The target is a DUF503 domain-containing protein from an unclassified Fusibacter.

Target sequence: MEEDLMTIAVMTVILYTPMCHDLKCKRRIVKSTKDKLSGHFNVSVAECDYHEDYHRALIGIAMIGSDARYLEAKIQTVINFLEKTVTVDFDIVEQTIEKW

Starting nanobody, numbered sequentially rather than by an antibody scheme: QVQLQESGGGLVQPGGSLRLSCAASGDGGDLRPVGWYRQAPGHQRELVAVKFRGGSTYYTESVKGRFTISRDNARKMVYLQMNSLKPEDTAVYYCNADILLSGSLYRYLYRYWGQGTQVTVSS

Predicted structure:
Amino acid sequence: MEEDLMTIAVMTVILYTPMCHDLKCKRRIVKSTKDKLSGHFNVSVAECDYHEDYHRALIGIAMIGSDARYLEAKIQTVINFLEKTVTVDFDIVEQTIEKW
Amino acid sequence: QVQLQESGGGLVQPGGSLRLSCAASGDGGDLRPVGWYRQAPGHQRELVAVKFRGGSTYYTESVKGRFTISRDNARKMVYLQMNSLKPEDTAVYYCNADILLSGSLYRYLYRYWGQGTQVTVSS
């Protein structure tokens, strides 16, 4: 086994935007969330689905490291950050850690 | 596969109350979120209420204080208690739910709709 040289964490988050009446409203919320995540963490962030639905958005977040336990802790830190900073309801849809 | 079936609609006088029920059947995953929409003749379907898994709710402005959404996860039921009904609440009411389907790579919440139940508020 020796070692996996790197570990990848992926999590997906759904944001709920029931107050929005158009895609512009939702996109503003999505952009704000992406900017906050990218500005606070070393992560890759993208809107991954529901692009034409103004009541929800799927956000993907990815990060890489050499240690699965470190990434598990970082995932929890990201979740705590979202709970404190996002102004809309959201759910964590999935999180996985894969070794390479 | 999940099916949603509404019940509890009917004719009621202004000021009256109705309780709509929505039963989820089939091998559905975790219900997130659950909600009610309505559509009056000649109008687009509009969001009425949503209940999120974490317990928070959203209501469209015209129904705040009069309608209450609730859920019973054990029975897979969603409810809409409608009080102080007004003629403008007349519509077909649709239950919906987003269902998280389990698998090795989760990507989709599937949105399911009921067939609707008529609510008519008329003197």
């Amino acid at each position: 086994m020796e070692e996996d040289l790197m570990t990848i964490a992926v999590m997906t988050v759904i944001l709920y935007t029931p107050m929005c009446h158009d895609l512009k409203c939702k996109r503003r919320i999505v952009k704000s969330t992406k900017d906050k995540l990218s500005g606070h963490f070393n992560v890759s962030v993208a809107e991954c689905d529901y692009h034409e639905d103004y009541h929800r958005a799927l956000i993907g977040i990815a990060m890489i490291g050499s240690d699965a336990r470190y990434l598990e802790a970082k995932i929890q830190t990201v979740i705590n950050f979202l709970e404190k900073t996002v102004t809309v309801d959201f759910d964590i849809v999935e999180q996985t850690i894969e070794k390479w | 596969q999940v099916q949603l079936q509404e019940s509890g609609g009917g004719l009621v006088q202004p000021g009256g109350s109705l309780r709509l029920s929505c039963a989820a059947s089939g091998d559905g995953g975790d219900l997130r979120p659950v909600g009610w929409y309505r559509q009056a003749p000649g109008h687009q379907r509009e969001l009425v209420a949503v209940k999120f898994r974490g317990g928070s709710t959203y209501y469209t402005e015209s129904v705040k204080g009069r309608f209450t959404i609730s859920r019973d996860n054990a029975r897979k039921m969603v409810y809409l208690q409608m009080n102080s009904l007004k003629p403008e609440d007349t519509a077909v009411y649709y239950c919906n739910a987003d269902i998280l389907l389990s698998g090795s790579l989760y990507r989709y919440l599937y949105r399911y709709w009921g067939q609707g139940t008529q609510v008519t508020v008329s003197s």

Every structure and effect here is computed, not measured, and rests on how a predicted interface is rated.

## Variant 1: Y106->N

The starting nanobody is the first parent sequence, and it has no reliable placement on the target from which to read contacts. What does Y106->N in its CDR3 do?

Result: Predicted binding is essentially unchanged, and the parent sequence stays. Trading the aromatic ring for a small amide leaves the placement uncertain.

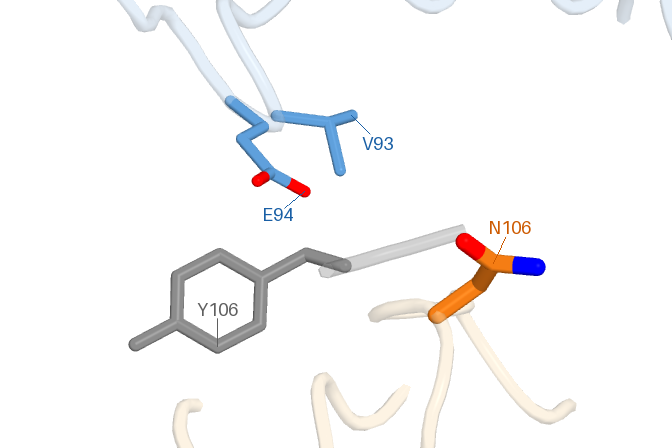
Y106->N, with the old side chain in gray, the new one in orange, and target V93 and E94 in blue. Here and below, any dashes link polar atoms that lie close in one sampled model; the text follows the consensus of the predictions, so the two can differ.

## Variant 2: R111->E

Binder R111, also in CDR3, has no dependable partner to point to. What follows when R111->E reverses its charge?

Result: Computed binding stays about level, and the mutation is dropped. With neither sequence docked convincingly, the comparison says little about which charge suits this position.

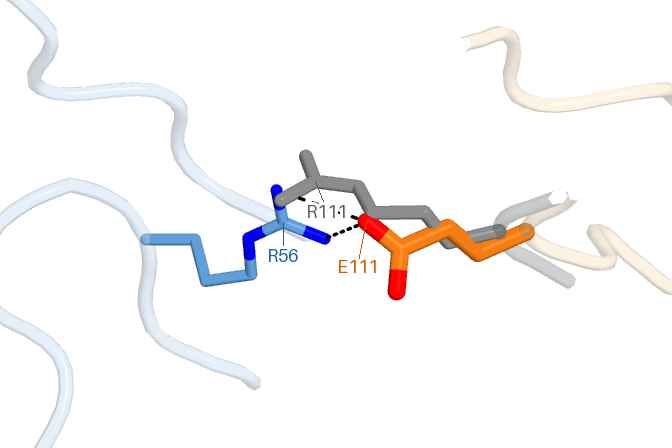
R111->E beside target R56, with the old binder laid onto the new pose.

## Variant 3: F52->N

F52->N replaces a hydrophobic ring in CDR2, whose contacts cannot be assigned, with a polar amide. How does the prediction respond?

Result: Predicted binding is weaker, so F52 stays. The ring may supply useful nonpolar surface, but there is no trustworthy geometry here to confirm that.

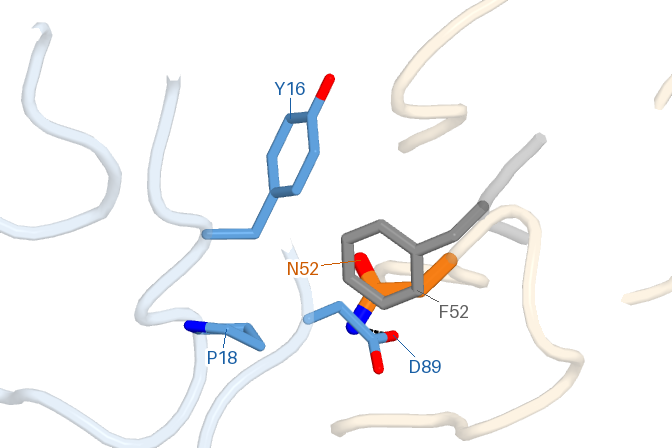
F52->N with target Y16, P18 and D89.

## Variant 4: D98->S

The partners of binder D98 in CDR3 are likewise unresolved. What is the effect of D98->S, which shortens the side chain and removes its charge?

Result: The mutation is predicted to impair binding and is not kept. The complex remains poorly defined, so contacts cannot explain the loss.

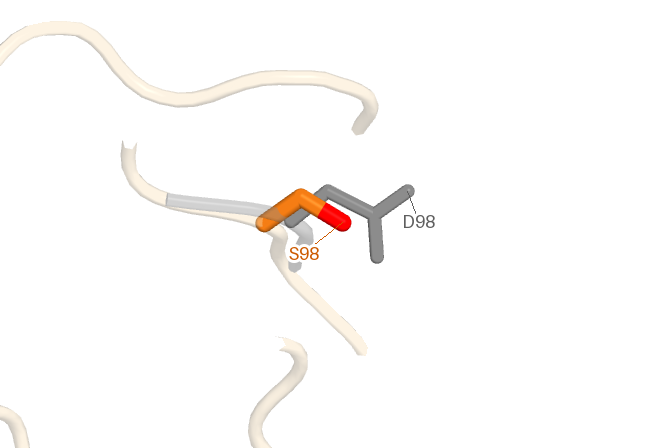
D98->S, with the old binder laid onto the new pose and no target residue near enough to draw.

## Variant 5: R107->N

Binder R107 is a long, positively charged CDR3 residue with no established contacts. What happens with the shorter, neutral side chain of R107->N?

Result: Predicted binding is much stronger, and this variant becomes the parent sequence. The nanobody now takes up a defined position. N107 rests against target strand residues V93 and E94, hydrogen bonding to the backbone of V93 and to E94, while its own backbone also bonds to E94. A short amide can both donate and accept hydrogen bonds close to the main chain, which probably lets CDR3 lie snugly along this strand.

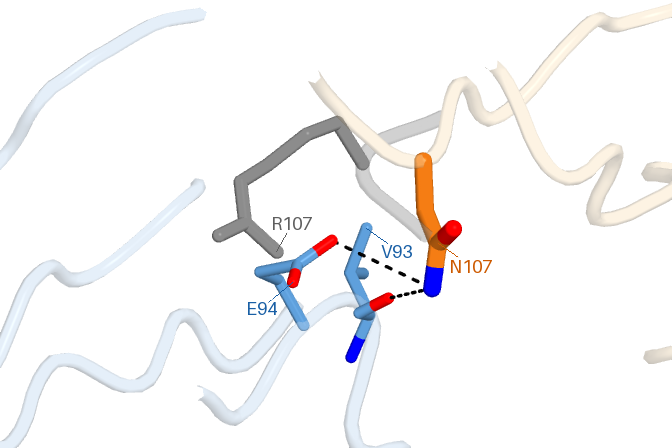
R107->N with target V93 and E94, the old binder superimposed on the new pose.

## Variant 6: R32->N

In CDR1, binder R32 lies against target D91 and forms a salt bridge with it. How does R32->N fare?

Result: Computed binding goes up, and the mutation is carried forward. N32 only grazes target Y16 and D91, while binder V50 gains contact with target P18. An exposed salt bridge can be worth little once the costs of shedding water and immobilizing arginine are paid, and the smaller residue may let the nanobody settle better elsewhere.

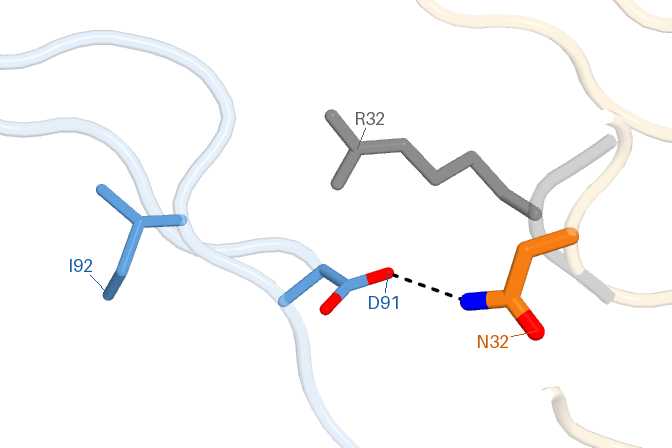
R32->N with target D91 and I92.

## Variant 7: F52->L

Binder F52 now sits against target Y16 and D89. What comes of F52->L, which keeps the position hydrophobic without a ring?

Result: Predicted binding is sharply reduced, and F52 is retained. The variant can no longer be placed reliably. Since both asparagine and leucine fall short here, the broad, flat ring probably provides a fit against target Y16 that hydrophobicity alone cannot.

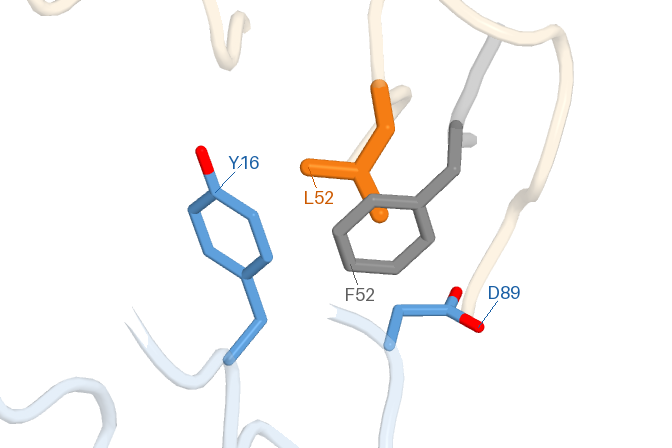
F52->L with target Y16 and D89.

## Variant 8: L109->I

Binder L109 in CDR3 contacts target I14. Does it matter when L109->I moves the side chain's branch closer to the backbone?

Result: The mutation is predicted to improve binding and joins the parent sequence. I109 keeps the contact with target I14 and also reaches V93. Its shape seems to fit this hydrophobic strand surface better, and beta branching may also favor an extended CDR3 backbone.

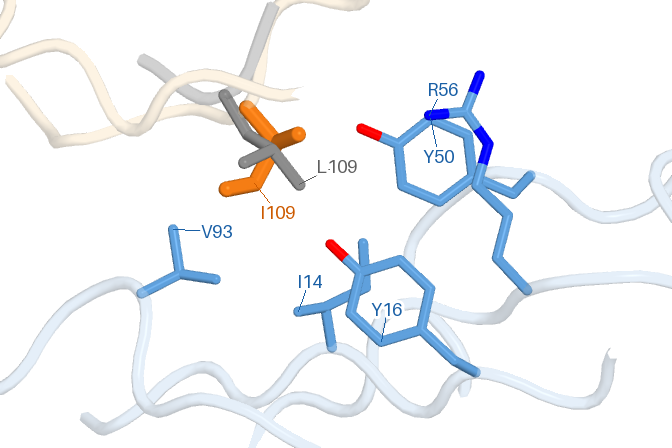
L109->I among target I14, Y16, Y50, R56 and V93.

## Variant 9: R111->Q

Binder R111 leans on target R56, bringing positive charges close together. What does the neutral replacement R111->Q do?

Result: Computed binding goes down, so R111 stays. Q111 still touches target R56, binder D98 gains a salt bridge to that residue, and the backbone of binder N32 gains a hydrogen bond to target Y16. These apparently favorable changes do not explain the loss. Nearby like charges are not enough to mark a residue as a liability.

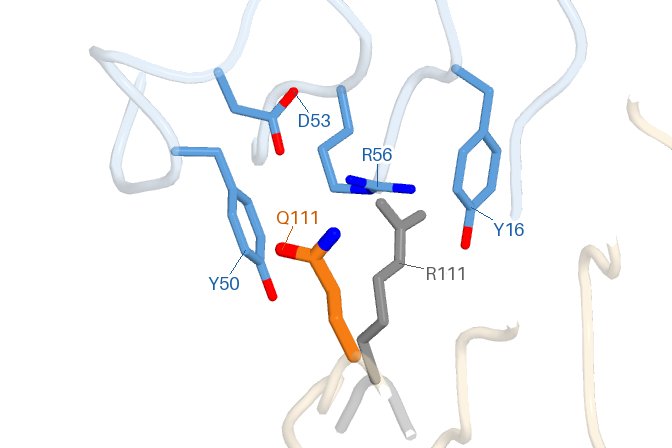
R111->Q with target Y16, Y50, D53 and R56.

## Variant 10: P33->A

The ring of binder P33 in CDR1 rests on target Y16. What is the outcome of P33->A?

Result: Predicted binding is far weaker, and the mutation is discarded. The docking becomes uncertain. Proline often sits well against aromatic rings and also restricts the backbone, so alanine may cost both a contact surface and the loop shape that presents it.

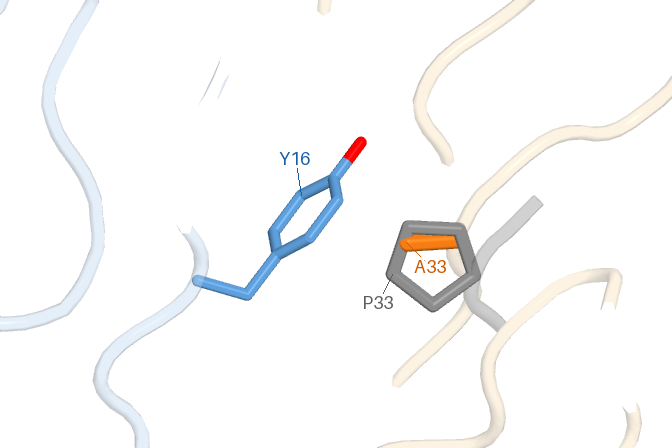
P33->A beside target Y16.

## Variant 11: N107->R

Binder N107 touches target V93 and E94, bonding to the V93 backbone and, through its own backbone, to E94. With N32 and I109 now in the binder, what does the reversal N107->R do?

Result: Computed binding falls steeply, and N107 is kept. R107 preserves the contact and backbone bond with target E94 but loses its hold on V93. A new salt bridge from binder D98 to target R56 does not compensate. This points to the interaction with V93 as a major part of asparagine's advantage.

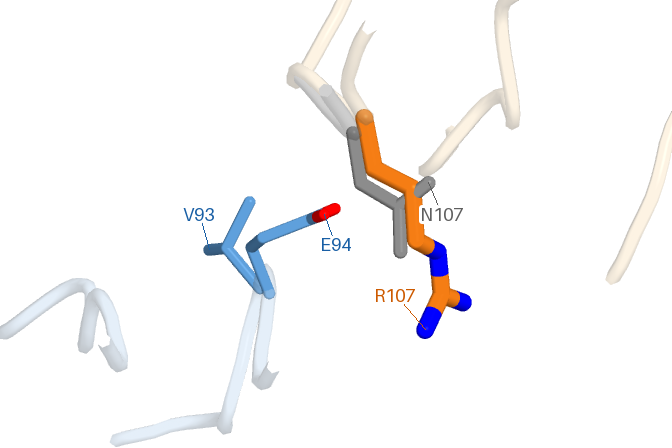
N107->R with target V93 and E94.

## Variant 12: Y58->G

Binder Y58 in CDR2 lies against target loop residues P18 and M19. What happens when Y58->G removes the side chain?

Result: The mutation is predicted to impair binding severely, so Y58 remains. No dependable arrangement of the complex emerges. The ring likely covers a nonpolar patch that glycine leaves bare, and added backbone flexibility may contribute too.

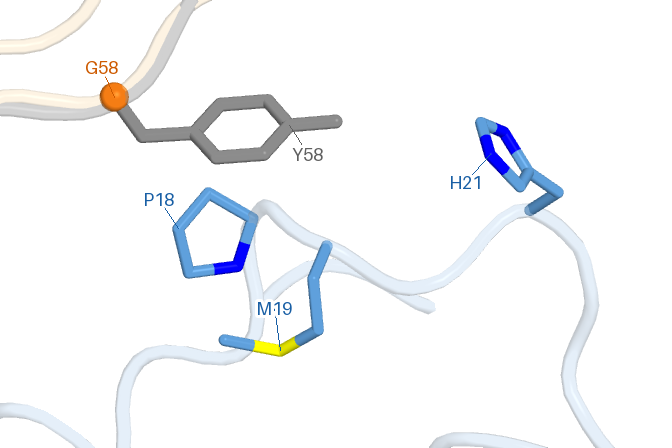
Y58->G with target P18, M19 and H21, the variant laid onto the parent's pose.

## Variant 13: L105->G

Binder L105 in CDR3 makes no consistent contact with the target. How does L105->G compare with the parent sequence?

Result: Predicted binding is about the same, and the mutation is not adopted. G105 has no regular partner either, suggesting that the leucine contributes little to the interface.

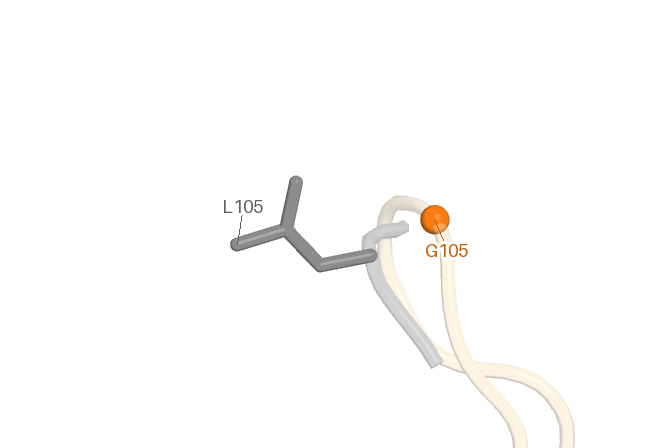
L105->G, with no target residue close enough to draw.

## Variant 14: Y110->R

Binder Y110 sits between I109 and R111 in CDR3 but has no lasting target contact of its own. What does a positive charge from Y110->R bring?

Result: Computed binding hardly moves, and Y110 stays. R110 also finds no stable partner, probably because this position faces away from the target. Binder D98 gains a salt bridge to target R56, with no evident net benefit.

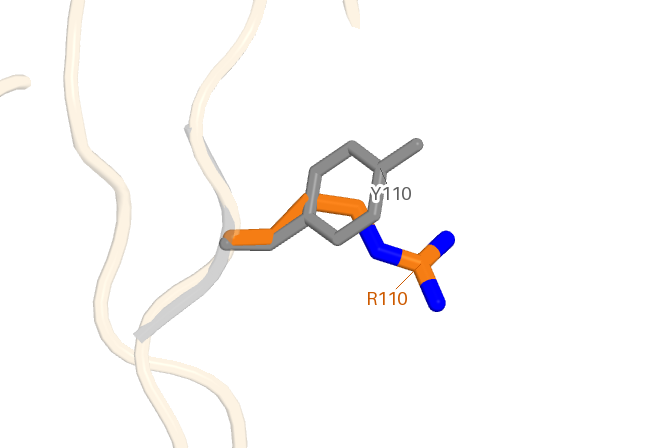
Y110->R, with no target residue within drawing distance.

## Variant 15: S56->T

Binder S56 in CDR2 hydrogen bonds to target D89. What is the effect of the extra methyl group in S56->T?

Result: Predicted binding is effectively unchanged, so the parent sequence keeps S56. T56 maintains the hydrogen bond and adds some packing against target D89. The shared hydroxyl appears to be the useful feature.

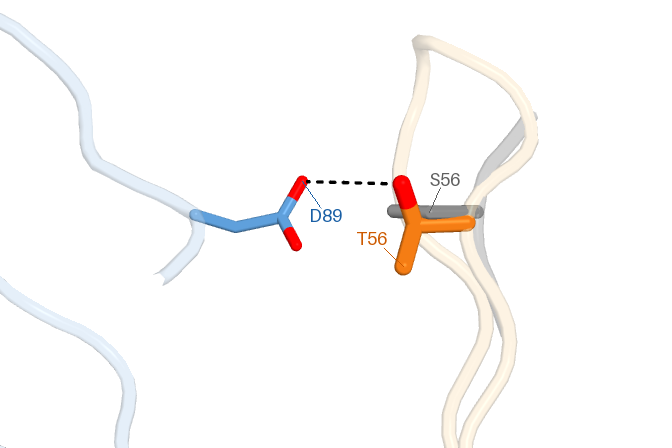
S56->T beside target D89.

## Variant 16: Y106->F

Binder Y106 only brushes target E94. What changes when Y106->F removes its hydroxyl?

Result: There is no appreciable change in computed binding, and Y106 is retained. F106 makes fuller contact with target E94, but a nonpolar ring probably gains little beside a charged residue. Asparagine also makes no difference here in variant 1, although that comparison lacks a defined complex.

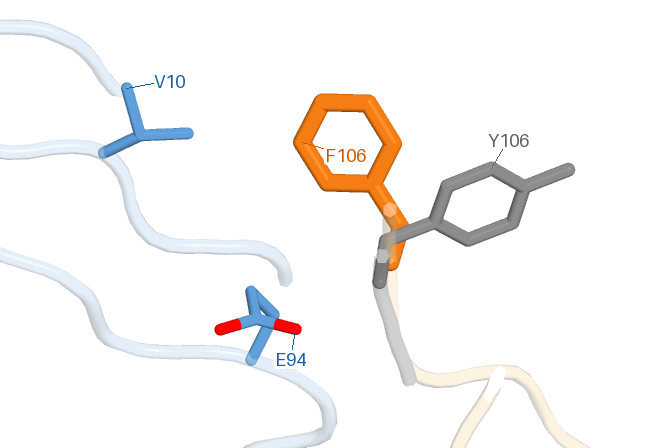
Y106->F with target V10 and E94.

## Variant 17: Y108->F

Binder Y108 in CDR3 makes glancing contact with target V93. How does Y108->F affect the prediction?

Result: Predicted binding holds roughly steady, and the parent sequence stands. F108 touches target V93 just as lightly, so the hydroxyl seems to do little at this interface.

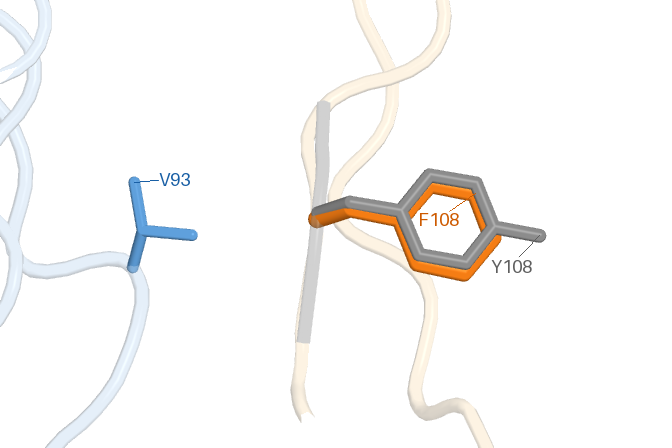
Y108->F beside target V93.

## Variant 18: S56->E

Binder S56 offers its hydroxyl to target D89. What follows from S56->E, which puts a longer, acidic side chain there?

Result: Computed binding drops greatly, and the mutation is rejected. The nanobody loses its well-defined placement. Unlike serine and threonine, charged glutamate cannot donate a side-chain hydrogen bond to target D89, and it probably repels or crowds that residue.

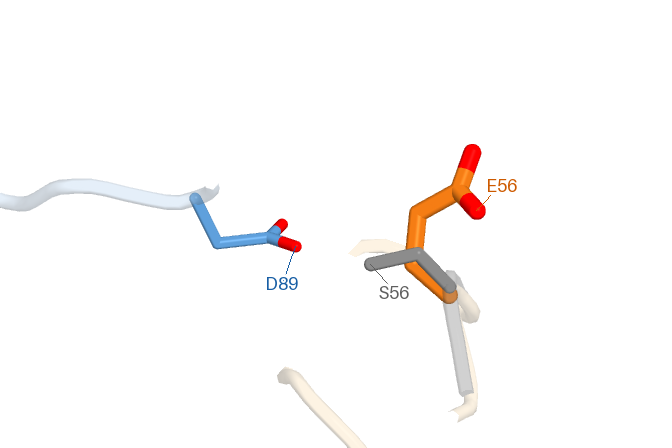
S56->E beside target D89, with the variant laid onto the parent's pose.

## Variant 19: D98->E

Binder D98 hydrogen bonds to target Y16. What does D98->E do by extending the same charge one carbon farther?

Result: Predicted binding is reduced, and D98 stays. E98 gives up the bond to target Y16 for a salt bridge with target R56. Binder F52 also gains contact with target P18, and binder R111 pairs with target D53. Since serine is unfavorable here too, the position likely suits a carboxylate with just the reach needed for Y16.

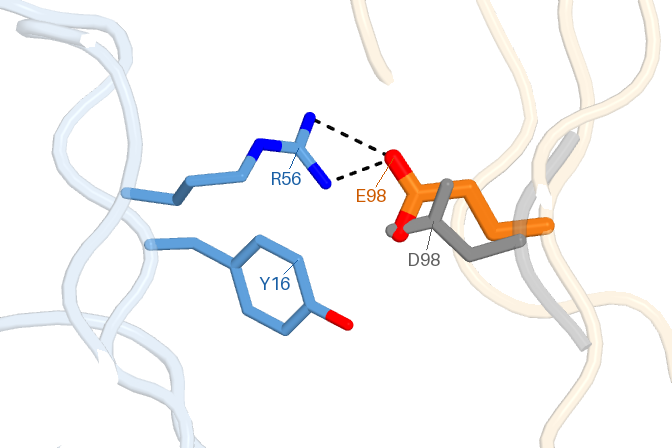
D98->E with target Y16 and R56.

## What this target wants from a binder

The best design is variant 8, carrying R32->N/R107->N/L109->I. Its predicted binding is far stronger than that of the starting nanobody, although confidence in the modelled interface is only moderate.

Final sequence: QVQLQESGGGLVQPGGSLRLSCAASGDGGDLNPVGWYRQAPGHQRELVAVKFRGGSTYYTESVKGRFTISRDNARKMVYLQMNSLKPEDTAVYYCNADILLSGSLYNYIYRYWGQGTQVTVSS

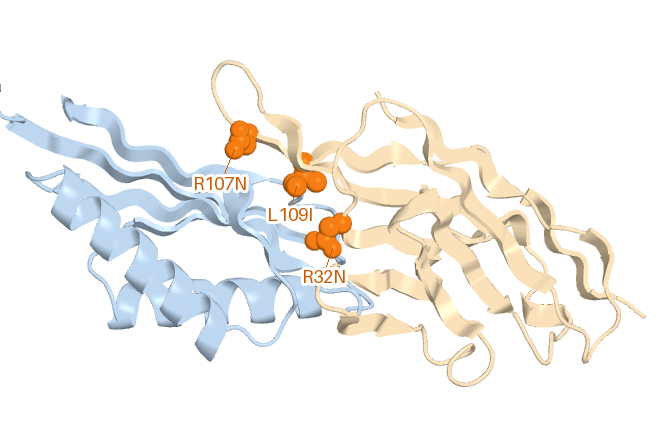
The whole final complex, with the target in pale blue, the binder in pale orange and the side chains that differ from the start as orange spheres.

Along the target's strands, the predictions favor compact side chains that fit closely. Binder position 107 prefers asparagine, which lies against target V93 and E94 and bonds to the V93 backbone. Position 109 prefers isoleucine to leucine for spanning target I14 and V93.

Around target Y16 and the neighboring loop, they favor rings: binder P33 and F52 against Y16, and binder Y58 against target P18 and M19. A short acid at binder position 98 supplies a hydrogen bond to Y16. Facing target D89, a small hydroxyl residue, serine or threonine, suits position 56. Near target D91, asparagine is preferred to arginine at position 32, and it hydrogen bonds to D91 in the final model. Binder R111 is favored over glutamine despite lying next to target R56.

Binder Y37, L47, V50, R53 and L100 also contact the target in the model, but their preferences are untested. Positions 105, 106, 108 and 110 tolerate the replacements tried.

The predictions argue against arginine at binder position 107, glutamate at 56 or 98, and removal of the rings at 33, 52 or 58. They also give little reason to chase salt bridges at the expense of fit, since no variant that gains one with target R56 improves computed binding.